The nanobody covers a patch of the target, an Xcc1710-like domain-containing protein from unclassified Gammaproteobacteria, where a helical stretch lies beside strands and their adjoining loops. Hydrophobic side chains are mixed here with polar and charged ones. All structures and effects on binding described here are predicted by computation, and none has been measured.

The target sequence is: MELVKEKTDVNIINAWENRRILVNEKWYTSNFIISKEKIIPNWSCATIEEICIENLSLMADQNPEIILIGTGKDQILINPEIARFFNQKKIGIEIMNTPSACRTYNLLAHELRKVVAGIII

The starting nanobody is: QVQLQESGGGLVQAGGSLRLSCVASGRGFRGLLTVWFRQAPGKERKFVAAIIYGRTFEAESVKGRFTISRDNAKNTVHLQMNSLKPEDTAVYYCHSFGNDDDDDYWGKGTQVTVSS

The two are predicted to dock like this:
């Protein structure tokens, strides 16, 4: 697959494997937050049960149209209270397994959409 | 194996409407992300719209004219295309993710032709 860059360097997820994810020629082995302009390593959300409004603030402060959470292998439903809170701010939030989050992030980032993803490895 | 089947294309006058459908079949498939792309002759395949659960994203060129939706009971994604223009003429493809990152599904496409 041929790499194509737009007018600016946009962070994209180049590969995902069990226990590591390649972004911009660097392998990440710890949880991280990614958007088109920045990567925040060592995201403190260690498990899906720790997802709450406070630990999503790093992503919400970027004012995205959608927050994606990659949860490793498990697919779970988002807490409706959390979803409602961000919907009132016009921020969508979706939780999915990490490979799906990587593919979704790349699609939206490639289309120059305001997406932020928190990835649990 | 998962298969995607598009339908609903055809010839329509400018200003008209069409409704495309993408039906997913196959054991254990649950499309998390479904995307419509289109490809005009001699051009690159372009994003049209995506649906992620109940959230929708439309390309700027079709925003307000095209609406993507999902019928989970029938495992079907629709693209309602209103106010069609000649530049919407293309083969429309649906694309979806399977249950793992190794599975990537494309339909065979359905032709949409908008005459002026």
């Amino acid at each position: 697959m041929e790499l194509v860059k737009e007018k600016t360097d946009v962070n994209i997820i180049n590969a995902w494997e069990n226990r590591r994810i390649l972004v911009n020629e660097k392998w990440y082995t710890s949880n991280f937050i990614i958007s088109k302009e920045k990567i925040i390593p060592n995201w403190s959300c260690a498990t899906i049960e720790e997802i709450c409004i406070e630990n999503l603030s790093l992503m919400a402060d970027q004012n995205p149209e959608i927050i994606l959470i990659g949860t490793g292998k498990d697919q779970i439903l988002i807490n409706p209270e959390i979803a409602r809170f961000f919907n009132q701010k016009k921020i969508g939030i979706e939780i999915m397994n990490t490979p799906s989050a990587c593919r979704t992030y790349n699609l939206l980032a490639h289309e120059l959409r305001k997406v932020v993803a928190g990835i649990i490895i | 194996q998962v298969q995607l089947q598009e339908s609903g294309g055809g010839l329509v006058q400018a200003g008209g409407s069409l409704r495309l459908s993408c039906v997913a079949s196959g054991r254990g498939f649950r499309g998390l992300l479904t995307v419509w792309f289109r490809q005009a002759p001699g051009k690159e395949r372009k994003f049209v719209a995506a649906i992620i659960y109940g959230r929708t994203f439309e390309a700027e060129s079709v925003k307000g004219r095209f609406t993507i939706s999902r019928d989970n009971a029938k495992n079907t994604v629709h693209l309602q295309m209103n106010s069609l223009k000649p530049e919407d003429t293309a083969v429309y493809y649906c694309h979806s993710f399977g249950n793992d990152d190794d599975d990537d599904y494309w339909g065979k496409g359905t032709q949409v032709t908008v005459s002026s």

Numbering runs sequentially along each chain, without an antibody scheme. The target's helical face carries Arg103, Thr104, Leu107 and Leu108, its strands supply Ile66, Glu94 and Met96, and its loops add Gln75, Asn97 and Arg113. Each trial mutates the best design so far, the template, and is compared with it.

Trial 1 combines L32F in CDR1, V35T nearby and F97V in CDR3, and the result is expected to be a weaker binder. The binder's Phe32 keeps the contact with target Met96 and adds Ser100, but Thr35 only grazes target Leu107, which valine lay against. Val97 still meets target Arg103, with less surface to offer. Thinner hydrophobic cover over the helix may be the cost.

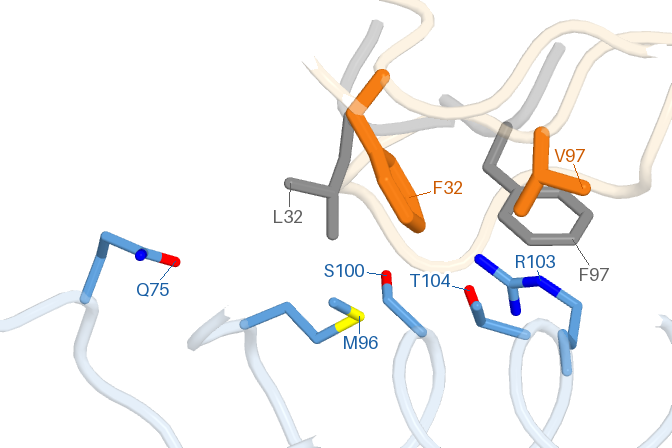
L32F and F97V near target Met96, Ser100 and Arg103, with old side chains in gray, new ones in orange and target residues in blue. The close-ups each come from a single predicted structure, whose polar contacts are dashed; the text follows the consensus of the predictions, so the two can differ.

In trial 2, the CDR3 mutations D101Q, D103E and D104L give what is expected to be a much weaker binder. All three original aspartates lie near target Arg103, and the binder's Asp103 hydrogen-bonds to it through the backbone. The variant cannot be placed reliably on the target. Removing two negative charges beside an arginine is a possible cause.

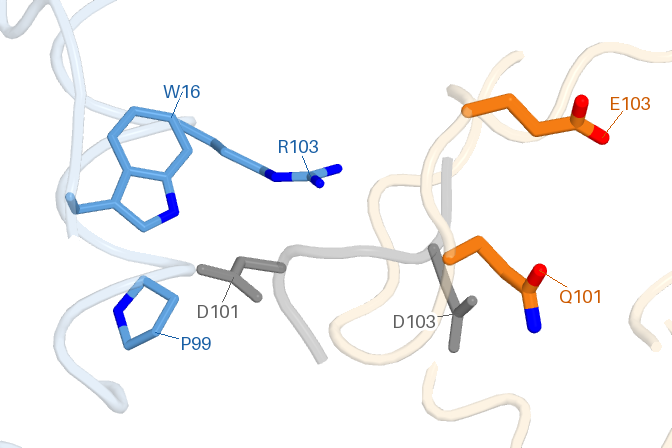
D101Q and D103E, laid onto the template's pose, with target Trp16, Pro99 and Arg103.

Trial 3 makes Y53H and R55K in CDR2, along with F97N, and a much weaker binder is again expected. In the template, Tyr53 hydrogen-bonds to target Gln75, Arg55 forms a salt bridge with target Glu94, and Phe97 rests against target Arg103. No dependable complex emerges, perhaps because both large aromatic side chains give way to smaller, more polar ones.

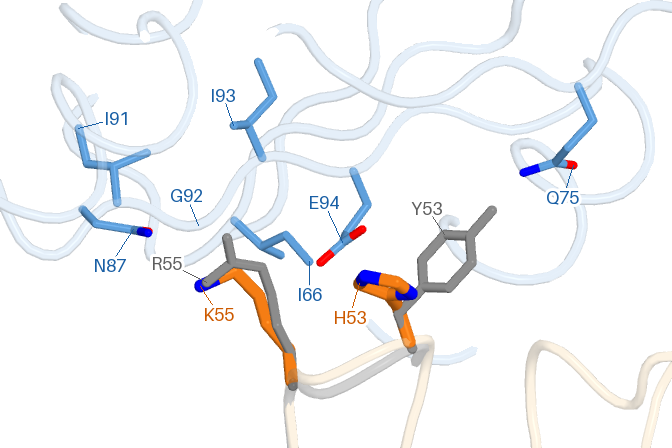
R55K and Y53H, superposed on the template's pose, near target Gln75, Gly92 and Glu94.

With L32Y, Y53D and F57N, trial 4 is also expected to be a far weaker binder, and its position on the target is uncertain. The binder's Phe57 normally sits against target Ile66, Leu108 and Arg113, a largely greasy site that asparagine would fill poorly. Asp53 would also bring a negative charge up to target Glu94.

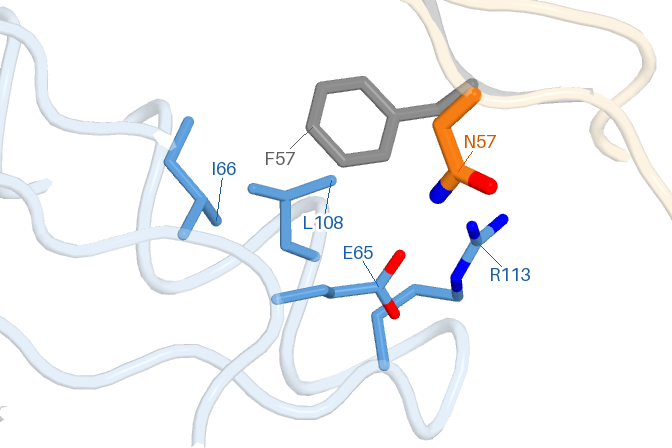
F57N, laid onto the template's pose, among target Ile66, Leu108 and Arg113.

Trial 5 introduces I52L in CDR2 with N99P and D103N in CDR3, and this design is expected to be a stronger binder. Where isoleucine touched target Thr104, Leu52 also reaches Glu94 and Met96, spanning helix and strand. The backbone of the binder's Pro99 hydrogen-bonds to target Asn97, which the old asparagine only brushed. The binder's Asn103 gives up the bond to target Arg103, while its His95 and Phe97 gain contact with target Leu107. A broader fit and a stiffer loop could both help, and all three mutations enter the template.

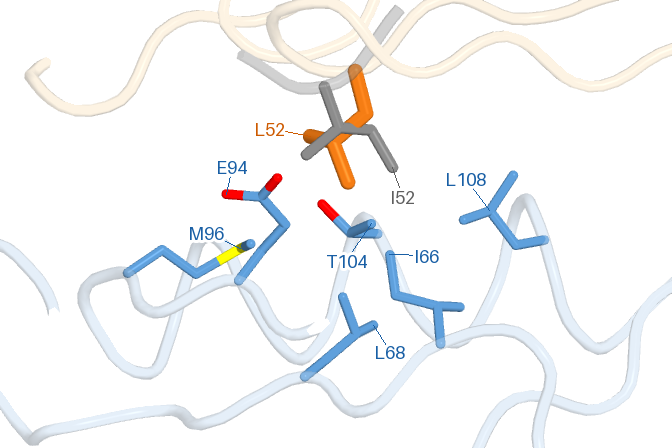
I52L with target Glu94, Met96, Thr104 and their neighbours.

Trial 6 pairs L33M in CDR1 with F57Y, for what is expected to be a much weaker binder. Met33 adds target Leu108 to its contacts with Thr104 and Leu107, and Tyr57 adds target Leu112 to Ile66 and Leu108. Meanwhile the binder's Leu52 loses target Thr104, and its His95 loses Leu107. These modest shifts do not readily explain so large a drop.

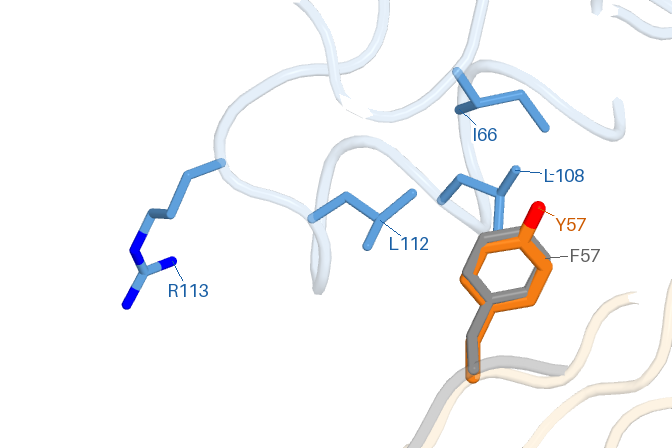
F57Y beside target Ile66, Leu108, Leu112 and Arg113.

The mutations of trial 7 are L52P, A59F and D102R, and the variant is expected to be a far weaker binder, with no reliable placement. Proline would remove Leu52's reach across target Glu94, Met96 and Thr104 and might distort CDR2. Arg102 would put a positive charge where the binder's backbone bonds to target Arg103. The binder's Ala59 has no steady contact to lose.

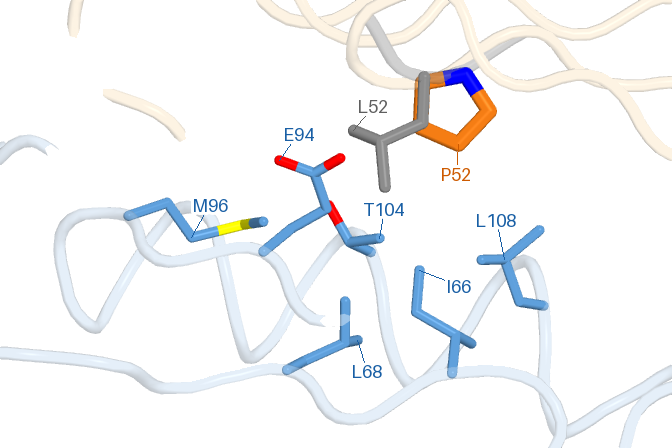
L52P, superposed on the template's pose, facing target Glu94, Met96 and Thr104.

Y53W, E58S and D104N make up trial 8, which is expected to be a much weaker binder. The template's Tyr53 lies against target Glu94, its Glu58 backbone bonds to target Arg113, and its Asp104 forms a salt bridge with target Arg103. The variant finds no convincing pose. The bulky indole or the lost charge pair could be responsible.

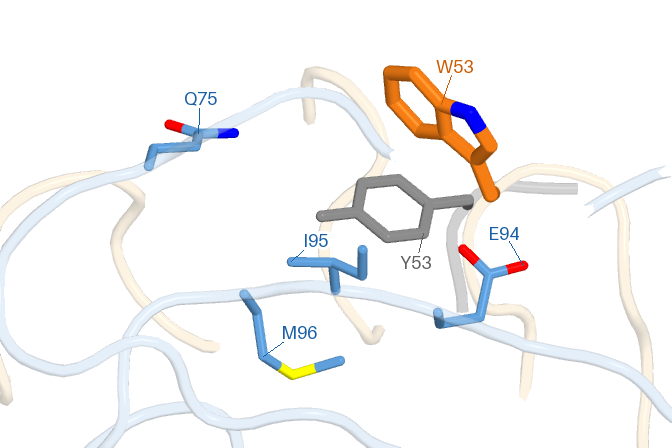
Y53W near target Gln75, Glu94, Ile95 and Met96.

Trial 9 tests F97W and P99D, and a weaker binder is expected. Phe97 touched target Ser100, Arg103 and Leu107, whereas this tryptophan retains only Arg103, and the binder's His95 also leaves Leu107. Asp99 keeps the backbone bond to target Asn97 but lacks proline's rigidity, so the loop may present the larger ring less well. A new salt bridge from the binder's Asp102 to target Arg103 does not appear to compensate.

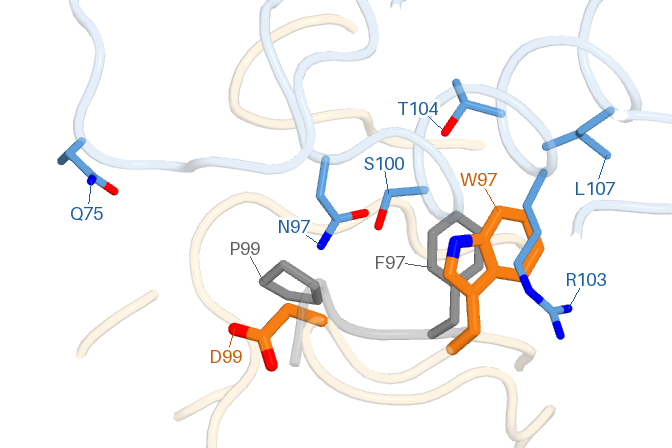
F97W and P99D with target Asn97, Ser100, Arg103 and Leu107.

In trial 10, L33M, F97W and D102P together are expected to make a stronger binder. This time Trp97 lies along target Ser100, Arg103 and Thr104 and hydrogen-bonds to Thr104, which phenylalanine cannot do. Pro102 preserves the backbone bond to target Arg103, the binder's Gly98 bonds to target Ser100, and its Pro99 now pairs backbone to backbone with target Asn97. Met33 gives up target Thr104 but keeps Leu107, which framework Phe47 also reaches. Since L33M and F97W each appeared in a losing variant, context seems to matter, perhaps because the two prolines help seat the indole. All three mutations carry forward.

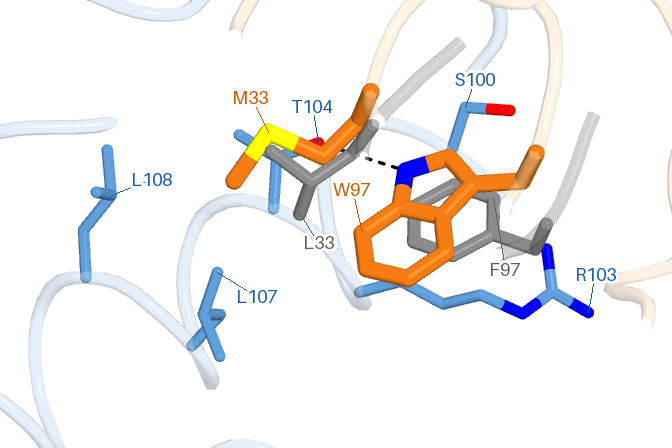
F97W and L33M along target Ser100, Arg103, Thr104 and Leu107.

Trial 11, with L32N, F57Y and W97Y, is expected to be about as strong a binder as the template, which stays. Asn32 lets go of target Met96, and Tyr57 meets target Leu108 and Arg113 just as phenylalanine did, so tyrosine is not always harmful there. Tyr97 still lies against target Ser100 and Arg103 and hydrogen-bonds to Thr104, suggesting that another aromatic with a polar group can stand in for tryptophan.

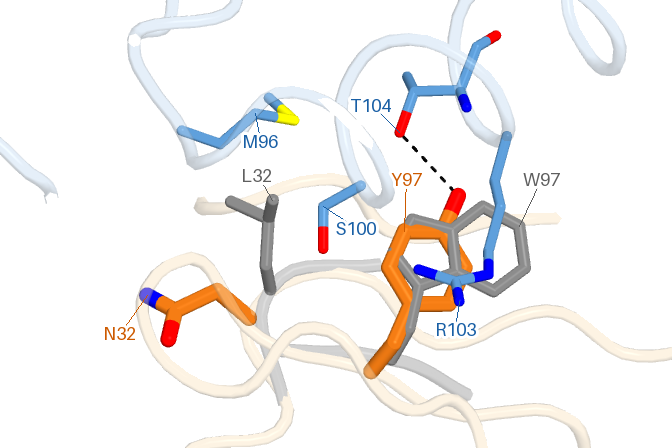
W97Y and L32N near target Met96, Ser100, Arg103 and Thr104.

G98S and D104A, in trial 12, leave the expected binding strength essentially unchanged, and neither is kept. Ser98 makes the same backbone bond to target Ser100 as glycine. Ala104 still touches target Arg103 without the salt bridge, so that charge pair looks dispensable in this template.

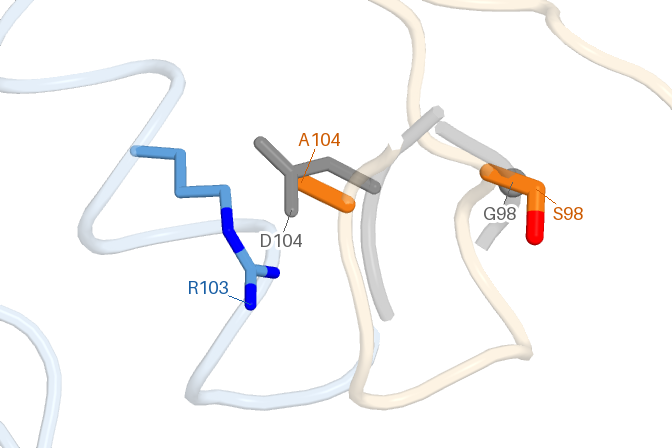
D104A and G98S with target Arg103.

For trial 13, which carries L32F, W97F and D104L, the expectation is a much weaker binder. Phe32 has no steady hold on target Met96, and Leu104 touches target Arg103 without a salt bridge, but similar losses were tolerated in the previous two trials. Suspicion therefore falls on Phe97, which reaches target Leu107 but cannot hydrogen-bond to Thr104, and on the accompanying loss of Leu107 contact by the binder's Val35 and Phe47.

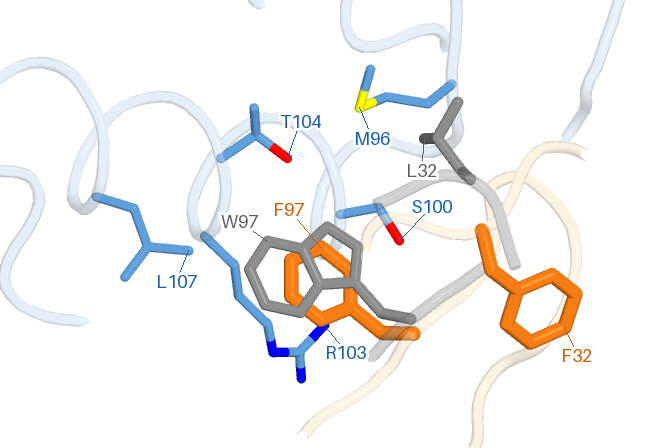
W97F and L32F near target Met96, Arg103, Thr104 and Leu107.

Trial 14 brings L32I and Y53N, and the design is expected to be a stronger binder. Ile32 only skims target Glu94, Ile95 and Met96, where leucine sat against Met96. Asn53 keeps tyrosine's contact with target Glu94 and adds a hydrogen bond, as suits a neutral amide facing a carboxylate, although the binder's Arg55 loses its salt bridge there. In CDR3, Trp97 gains a bond to the backbone of target Ser100, and the Asp100 backbone bonds to target Asn97. Both mutations join the template.

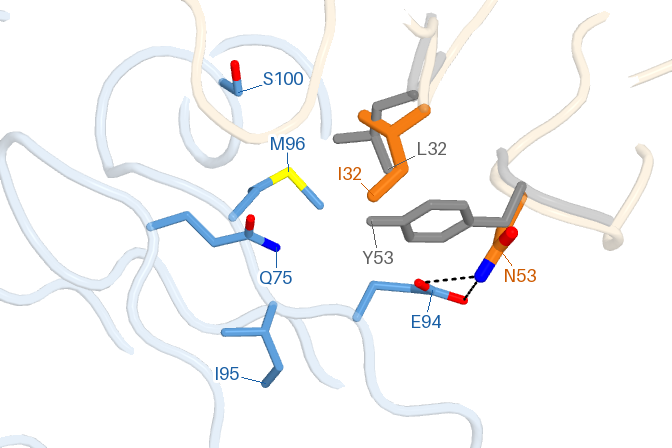
Y53N and L32I beside target Gln75, Glu94, Ile95 and Met96.

F57N, G98R and P99L follow in trial 15, giving what is expected to be a far weaker binder with no trustworthy pose. Asparagine again replaces the ring that covers target Ile66, Leu108 and Arg113. The binder's Gly98 and Pro99 hold its backbone against target Ser100 and Asn97, and a long arginine and the loss of proline could upset that close approach.

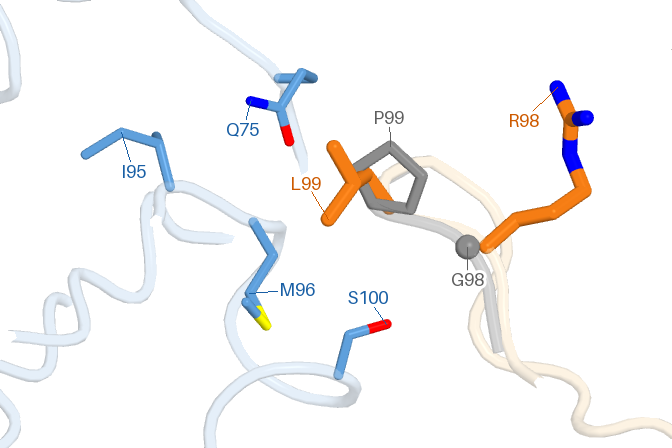
P99L and G98R with target Gln75, Ile95, Met96 and Ser100.

Trial 16 combines R55M, F57Q and G98T, and a much weaker binder is expected. Met55 keeps target Ile66 and adds Arg113, while Thr98 retains the backbone bond to target Ser100. Gln57 touches target Glu111 and hydrogen-bonds to Arg113 but abandons Ile66 and Leu108, and the binder's Leu52 slips off target Thr104. A polar contact seems a poor exchange for that hydrophobic cover.

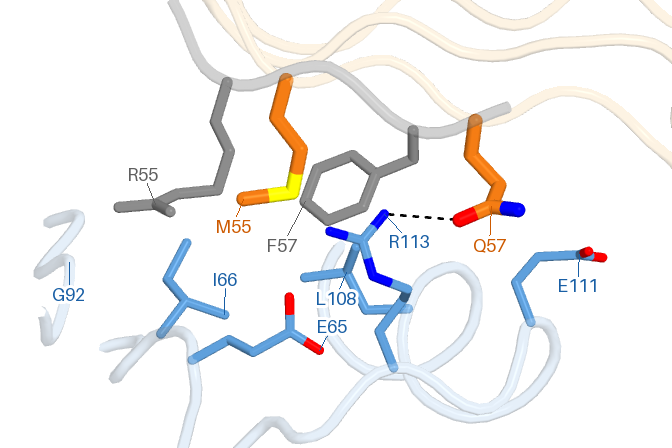
R55M and F57Q among target Ile66, Leu108, Glu111 and Arg113.

In trial 17, N53Y with G98A is expected to be a weaker binder. Tyr53 touches target Glu94 without the hydrogen bond, although the binder's Arg55 recovers its salt bridge. Ala98 keeps the backbone bond to target Ser100, but the binder's Asp100 loses target Gln75 and Asn97. This supports asparagine at position 53, though the added methyl at 98 may share the blame.

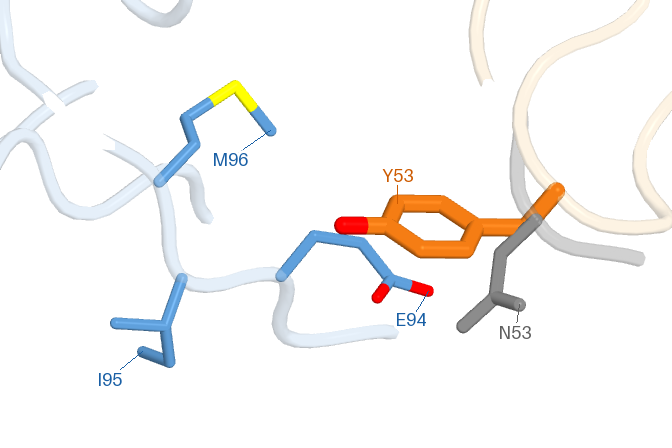
N53Y facing target Glu94, Ile95 and Met96.

The best design is that of trial 14, carrying L32I, L33M, I52L, Y53N, F97W, N99P, D102P and D103N. Its interface is confidently modelled, and it is expected to be a much stronger binder than the starting nanobody.

Its sequence is: QVQLQESGGGLVQAGGSLRLSCVASGRGFRGIMTVWFRQAPGKERKFVAAILNGRTFEAESVKGRFTISRDNAKNTVHLQMNSLKPEDTAVYYCHSWGPDDPNDYWGKGTQVTVSS

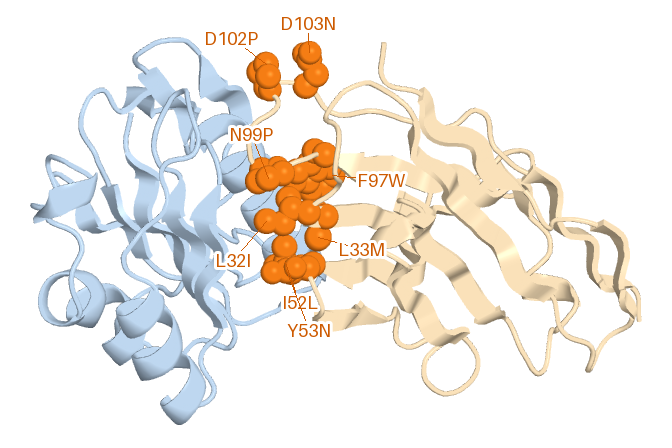
The final complex, with the target in pale blue, the binder in pale orange and side chains that differ from the start as orange spheres.

On the target's helix, the predictions favor an aromatic at binder position 97 that can hydrogen-bond to target Thr104, either tryptophan or tyrosine, with Met33, Val35 and Phe47 covering target Leu107. They favor phenylalanine at binder position 57 over target Ile66 and Leu108, leucine at 52 to span helix and strand, and a small neutral amide at 53 facing target Glu94. CDR3 fares best with a small residue at 98 and prolines at 99 and 102, its backbone bonding to target Asn97, Ser100 and Arg103.

Because the mutations came in groups, these preferences remain inferences. The predictions argue against polar amides at binder position 57, proline at 52, a small side chain at 97 and arginine at 98 or 102. They also give little reason to protect the salt bridges to target Glu94 and Arg103 at the expense of close packing and hydrogen bonds.